# A helical minibinder against a Leucothrix DUF465 protein

The target is a DUF465 domain-containing protein from Leucothrix, or possibly one domain of it: MKLKKLIETADTLFNTEESDRNKRKKNIKKVLKKLRKQQSKLTESLSDNEIDSESRETIEKKLALTKMHRQNGVDILKEMKAESAESSAEESK

The starting design is an 85-residue minibinder: SSEEEEEFEEFFEDLYEQNKDRLINMNIAEMEEFIFRQFEPELLEDEDIFEELFGSEESFYRFVKIFVEWIDLKIMKKLLGGLDQ

Structure prediction before any mutation:
Amino acid sequence: MKLKKLIETADTLFNTEESDRNKRKKNIKKVLKKLRKQQSKLTESLSDNEIDSESRETIEKKLALTKMHRQNGVDILKEMKAESAESSAEESK
Amino acid sequence: SSEEEEEFEEFFEDLYEQNKDRLINMNIAEMEEFIFRQFEPELLEDEDIFEELFGSEESFYRFVKIFVEWIDLKIMKKLLGGLDQ
């Protein structure tokens, strides 16, 4: 592994056009939408009296992870939005 | 270039696979710290190499943000697909 090459590659990706950033943002939003639907389904599953305690524990774990990584994705989008706002402010100037 | 992108993805894949049980339990701040520790001066030979690679804090933070973004997206997709591996 060559760290210099890896960092240069990351820097090149960031210097790639805003369309790449928009593409990444849209992809994250798409996945977050699917996770929201999954969170709803997992929550409904916990309302079912027919699941055994082992299945309930598995669903609860997956629900907790889903909630946490949904928040992670939201935080990533907030950072991306803040960066765009900074760029727009500079352009306005 | 696609050759550089493949190298980039391969590195991320290896690091993810080696640490996925830990990463799945991290929030963004924890992932950022994890990535930062992977690139501490110890891992880059010394501070001179670190400064050469990250002479700008902006460049280092860009790298950290990309890696965190990639990792969390990977985890989110795994949560959607279940354990198909």
């Amino acid at each position: 592994m060559k760290l210099k090459k890896l960092i240069e590659t990351a820097d090149t990706l960031f210097n790639t056009e805003e369309s790449d950033r928009n593409k990444r943002k849209k992809n994250i939003k798409k996945v977050l939408k699917k996770l929201r639907k999954q969170q709803s389904k997992l929550t409904e599953s916990l309302s079912d009296n027919e699941i055994d305690s082992e299945s309930r524990e598995t669903i609860e774990k997956k629900l907790a992870l889903t909630k946490m990584h949904r928040q992670n994705g939201v935080d990533i989008l907030k950072e991306m939005k803040a960066e765009s706002a900074e760029s727009s402010a500079e352009e306005s100037k | 270039s696609s050759e550089e992108e493949e190298e980039f993805e391969e590195f991320f894949e290896d690091l993810y696979e080696q640490n996925k049980d830990r990463l799945i339990n991290m929030n963004i701040a924890e992932m950022e710290e994890f990535i930062f520790r992977q690139f501490e001066p110890e891992l880059l030979e010394d501070e001179d190499i670190f400064e050469e690679l990250f002479g700008s804090e902006e460049s280092f933070y860009r790298f950290v943000k990309i890696f965190v973004e990639w990792i969390d997206l990977k985890i989110m997709k795994k949560l959607l697909g279940g354990l198909d591996q």

The site is helical. The target's N-terminal stretch presents L3, L6, I7, A10 and F14; its middle presents R24, I28, V31 and L35; and a later stretch presents L65, H69, N72 and I76. Binder helix 4 reaches all three regions, with helices 1 to 3 adding contacts alongside it.

All structures and effects on binding described here are computer predictions, not measurements. Each design is built from, and compared with, the best so far, called the parent. Mutations always refer to the binder.

## Helix 4 and its flanking contacts

The first design is L23I/F54K/L79K. In the parent, L23 grazes target H69 and F54 rests on target I7. Binder L79 lies against target L65 and H69, while its backbone hydrogen-bonds to target Q38 and K62. The calculation strongly disfavors this design and finds no reliable docked arrangement. Placing lysines at two hydrophobic contacts is a plausible cause, though their effects cannot be separated.

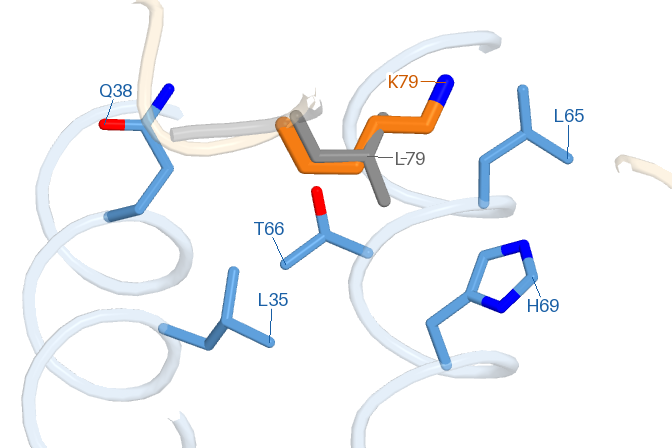
L79K among target L35, Q38, L65, T66 and H69, with the old side chain gray, the new one orange and target residues blue. Here and below, any dashes link polar atoms that lie close in one sampled model; a bond that most other predictions lack is treated as absent in the text.

In N25D/I28P/F39Y, the original N25 only brushes target L65 and M68, and F39 contacts target L3. Binder I28 sits on target N72 and I76, with a backbone hydrogen bond to the asparagine. The design scores below the parent. Y39 reaches target L6 as well as L3, and P28 keeps the packing but loses the hydrogen bond. Binder E69 and D72 also shed contacts, suggesting that proline, rigid and lacking an amide hydrogen, disturbs the surrounding fit.

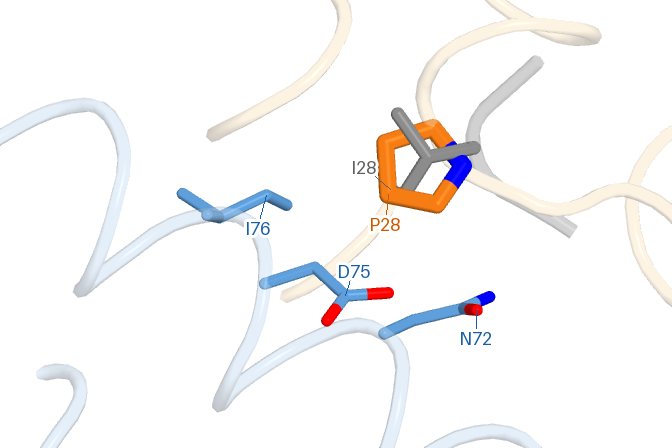
I28P beside target N72, D75 and I76.

Next comes E69I/M76L/G82Q. Binder E69 forms a salt bridge with target R24 and touches target I28 and I76; M76 nestles among target V31, L32, L35 and H69; G82 skims target K62. By the model, the variant is far less likely to bind. It has no dependable bound structure, so the lost charge and the branched leucine remain only suspects.

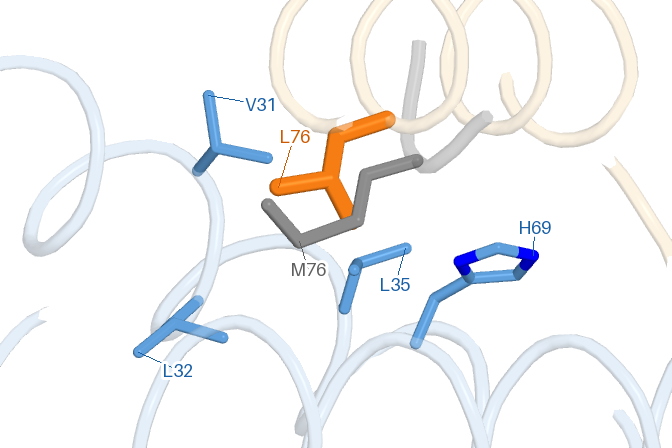
M76L among target V31, L32, L35 and H69.

F39L/R62N/M76A shortens that same methionine, the phenylalanine on target L3, and an arginine that pairs with target D11 and hydrogen-bonds to target N15. It scores level with the parent, which is retained. L39 and N62 make no persistent contact, A76 reaches only target L35, and binder K65 moves its salt bridge from target E83 to E79. None of the three original side chains appears indispensable.

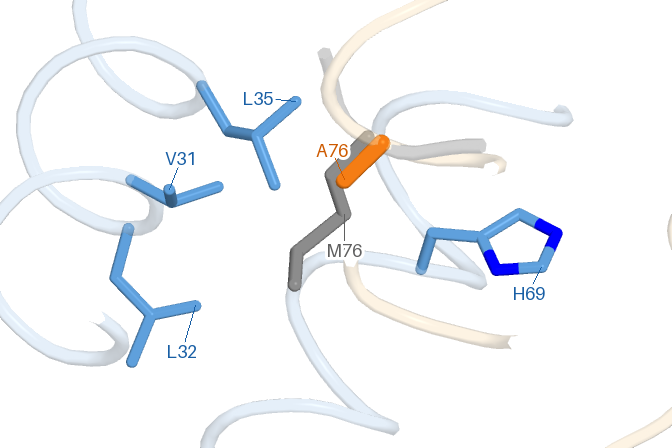
M76A with target V31, L32, L35 and H69.

I28T/E69V/K77M alters the isoleucine on target N72 and I76, the glutamate paired with target R24, and a lysine lying against target V31. The set is predicted to diminish binding sharply. T28 keeps its hydrogen bond but leaves target I76, V69 retains only target I76, and M77 scarcely reaches target V31. Weaker nonpolar packing at binder position 28 and the missing charge at 69 may both contribute.

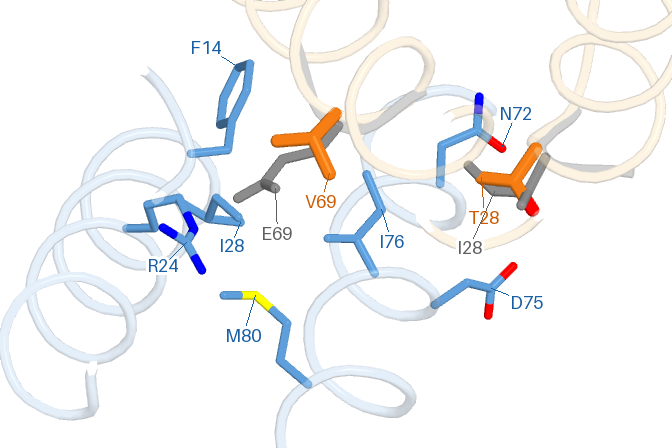
I28T and E69V with target F14, R24, I28, N72 and I76.

## The target's N-terminal helix and the binder loop

In the parent of F11M/R62N/I66L, F11 touches target L6, R62 engages target D11 and N15, and I66 covers target A10 and F14. The calculation has no clear preference, and the parent stays. M11 still meets target L6, N62 hydrogen-bonds to target D11 and touches F14, and L66 contacts target A10 and L13. Exchanging one nonpolar side chain for another seems to preserve comparable packing here.

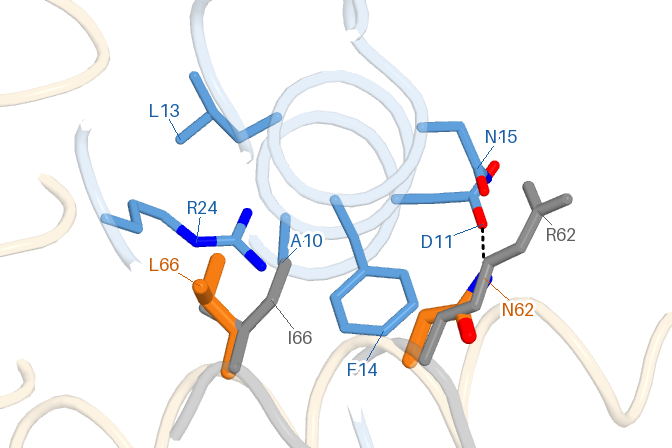
R62N and I66L near target A10, D11, L13, F14 and N15.

M26N/L43F/F54V changes a loop residue whose backbone bonds to target N72, a leucine at the edge of target L3, and the ring on target I7. Predicted binding is essentially unchanged, and the mutations are not kept. N26 preserves the bond, as befits a main-chain interaction, and V54 still meets target I7. F43 gains packing against target L3, perhaps offsetting contacts lost by binder E52 and L53.

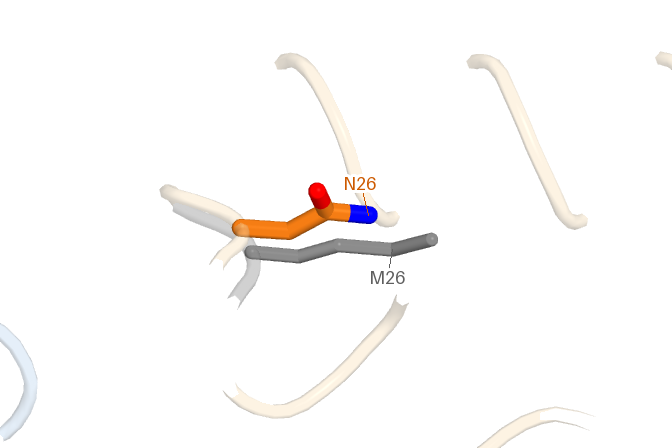
M26N, with no target residue near enough to be drawn.

## The charged patch around target R24 and E79

E32H/R62I/E69V removes three charges: E32, close to the like-charged target E79, and the salt-bridge partners of target D11 and R24. This combination is disfavored by the calculation. H32 hardly contacts target E79, I62 has no lasting partner, and V69 again touches only target I76. Any relief of repulsion is apparently outweighed. Since the bridge to target D11 can be lost without evident cost, E69V is the likelier liability.

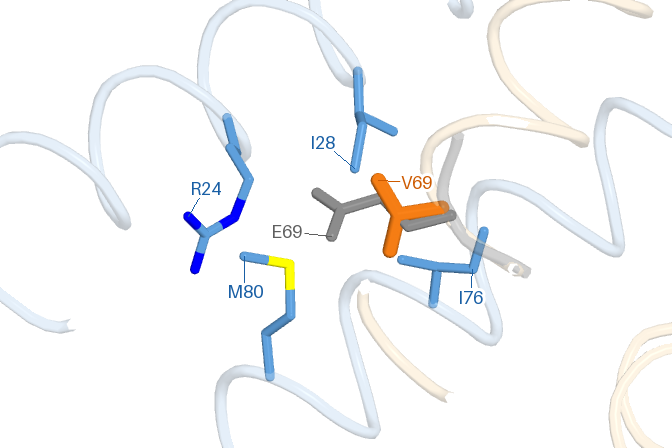
E69V with target R24, I28, I76 and M80.

N27K/F54L/E69R reverses the charge facing target R24, and also replaces N27, which grazes target N72, and F54, on target I7. The design is about as likely to bind as the parent, by the model, and does not replace it. R69 forms salt bridges with target E79 and E83. L54 loses steady contact, while binder F60 picks up target I7. With both charges within reach, binder position 69 seems able to use a long side chain of either sign, an option that valine and isoleucine lack.

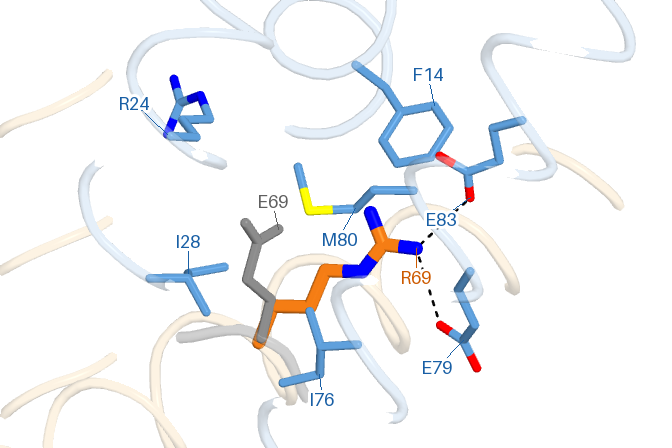
E69R among target R24, I28, I76, E79 and E83.

## The end of helix 4 and the target's middle stretch

For L43W/I75L/L80T, the starting contacts are L43 faintly on target L3, I75 on target H69, and L80 on target K34, L35 and Q38. The mutations are predicted to diminish binding. W43 finds no stable contact, L75 holds target H69, and T80 no longer reaches target Q38. The shorter, more polar threonine may cover this patch less well, although it is not tested alone.

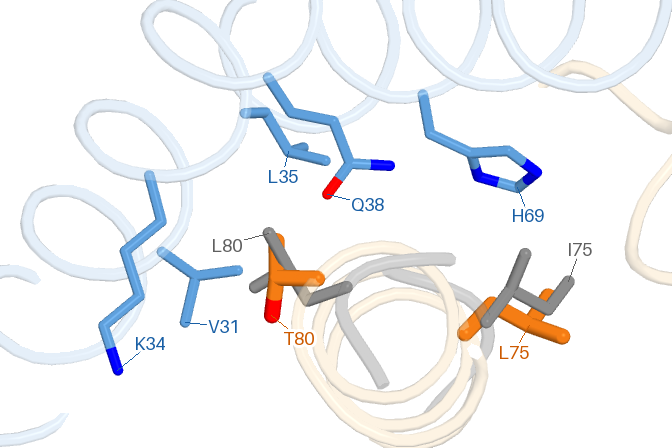
L80T and I75L with target K34, L35, Q38 and H69.

I28Q/R62Y/L73Y replaces the isoleucine on target N72 and I76, the arginine at target D11 and N15, and a leucine against target I28 and V31. It scores far below the parent. Q28 keeps its backbone bond but loses its packing, Y62 bonds only to target N15, and Y73 trades target I28 for N27. Polar groups introduced at two aliphatic contacts offer a likely explanation.

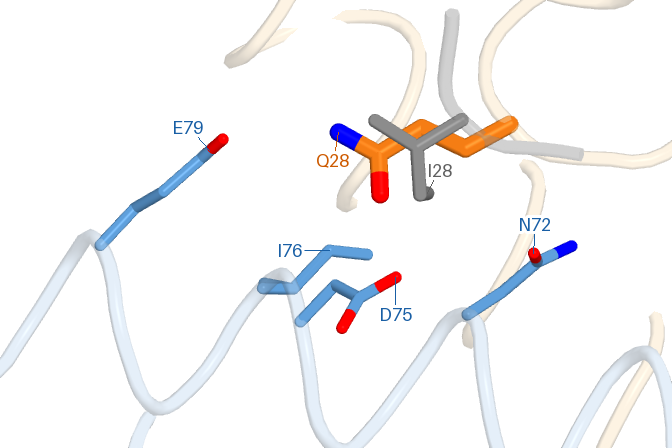
I28Q beside target N72, D75, I76 and E79.

## Helix 1 and the surface around target N72

In the parent of E7D/F8L/R62N, E7 brushes target K5, F8 spans target L6, T9, A10 and L13, and R62 pairs with target D11. The calculation favors this design, which becomes the parent. D7 grazes target L6, and L8 keeps the ring's partners except target L13. N62 hydrogen-bonds to target D11 and lies against F14. Elsewhere, binder S59 gains a bond to target D11, and the backbone of binder E51 gains one to target K4, while binder I28 loses its bond to target N72. A modest reseating along the N-terminal helix may explain the gain. R62N also occurs in two neutral designs, so it cannot take the credit alone.

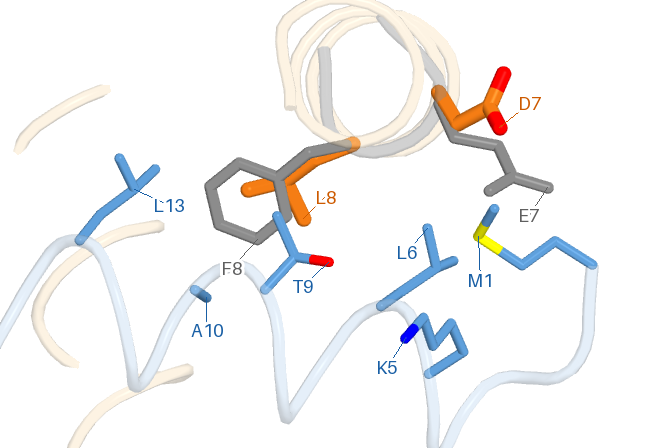
F8L and E7D along target K5, L6, T9, A10 and L13.

N25L/I28V/D72T follows. N25 is marginal to target L65 and M68, while binder I28 and D72 both press on target N72 and I76; in this parent, D72 also bonds to the backbone of target G73. The set is predicted to boost binding and is carried forward. L25 remains peripheral, V28 keeps the packing and restores the backbone bond to target N72, and T72 keeps the packing without the bond to target G73. Valine preserves a branched, nonpolar surface, and neutral threonine may cost less to bury than aspartate.

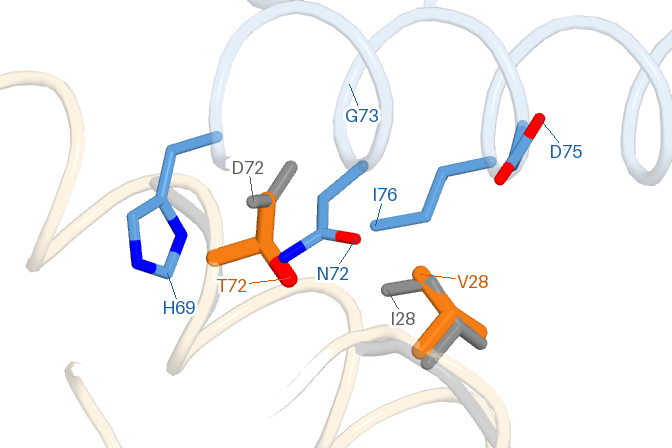
D72T and I28V with target H69, N72, G73 and I76.

E9F/Q18E/I24V changes two residues without regular target contact, together with I24, which touches target L65 and bonds through its backbone to target H69. The result scores on a par with the parent and is set aside. V24 keeps both interactions, F9 merely skims target L13, and E18 stays unengaged, consistent with a largely unaltered interface.

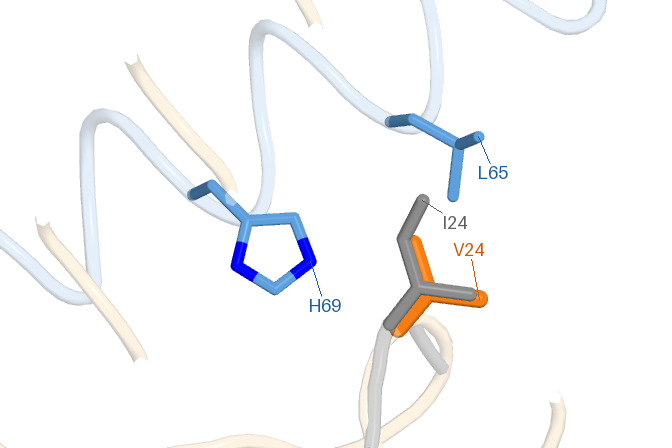
I24V next to target L65 and H69.

F39L/E52K/T72D acts on the ring against target L3, a glutamate just reaching target K4, and the threonine on target N72 and I76. By the model, this design is less likely to bind. D72 makes hydrogen bonds to target H69, N72 and G73, but L39 nearly leaves target L3, and binder E51 and L53 lose their backbone bonds to target K4. The added bonds may not repay the desolvation of a carboxylate, and the loosened N-terminal contacts could also matter.

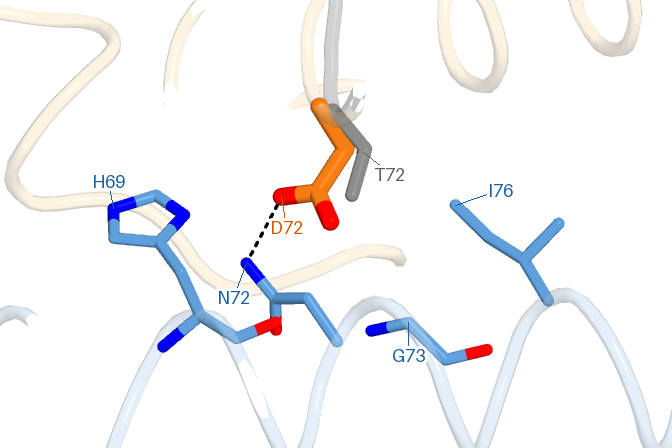
T72D among target H69, N72, G73 and I76.

D7F/L25V/N27H changes three glancing contacts: D7 with target L6, L25 with target L65 and M68, and N27 with target N72. The design scores below the parent. F7 now lies against target K2, K5 and L6, and H27 against target M68. These added contacts do not explain the decline, but the backbone bonds to target K4 disappear again and may be the greater loss.

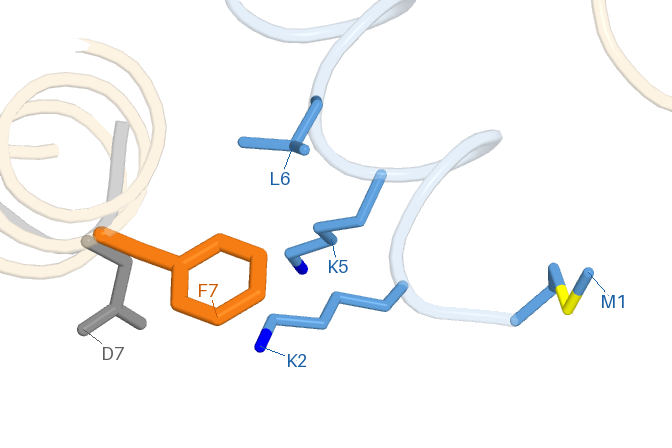
D7F near target M1, K2, K5 and L6.

## The interface as a whole

The best design carries E7D/F8L/N25L/I28V/R62N/D72T and scores above the starting design: SSEEEEDLEEFFEDLYEQNKDRLILMNVAEMEEFIFRQFEPELLEDEDIFEELFGSEESFYNFVKIFVEWITLKIMKKLLGGLDQ

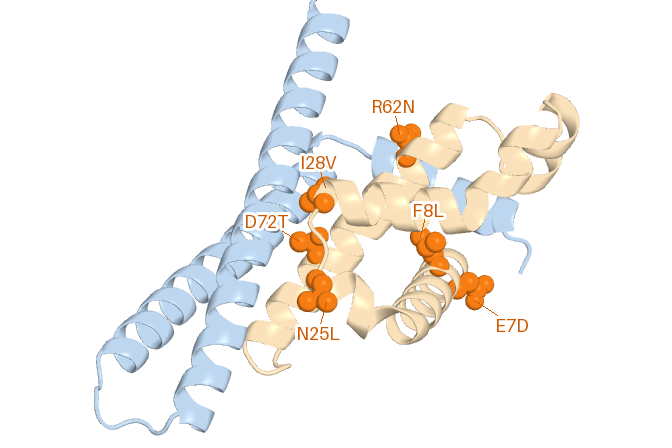
The final complex, with the target pale blue, the binder pale orange and side chains that differ from the start as orange spheres.

The predictions favor a binder whose helix 4 lays nonpolar side chains across the site: F63 and I66 on target I7, A10 and F14, and L73, I75, L79 and L80 on the surface formed by target V31, L35, L65 and H69. They favor a long, charged residue at binder position 69, either glutamate facing target R24 or arginine facing target E79 and E83. Against target N72 and I76, they prefer valine or isoleucine at binder position 28, with threonine over aspartate at 72. Along the target's N-terminal helix, the preferred arrangement has hydrophobic residues at binder positions 8 and 54, S59 and N62 bonding to target D11, and intact backbone bonds to target K4. Binder positions 24, 26 and 76 appear to tolerate smaller side chains.

The calculation disfavors designs with proline or polar residues at binder position 28, valine or isoleucine at 69, lysines at 54 and 79, tyrosine at 73 or threonine at 80. Extra contacts at the rim do not by themselves improve predicted binding. Because every mutation is tested in company, each preference is an inference, firmest where several designs agree, as at binder positions 28 and 69.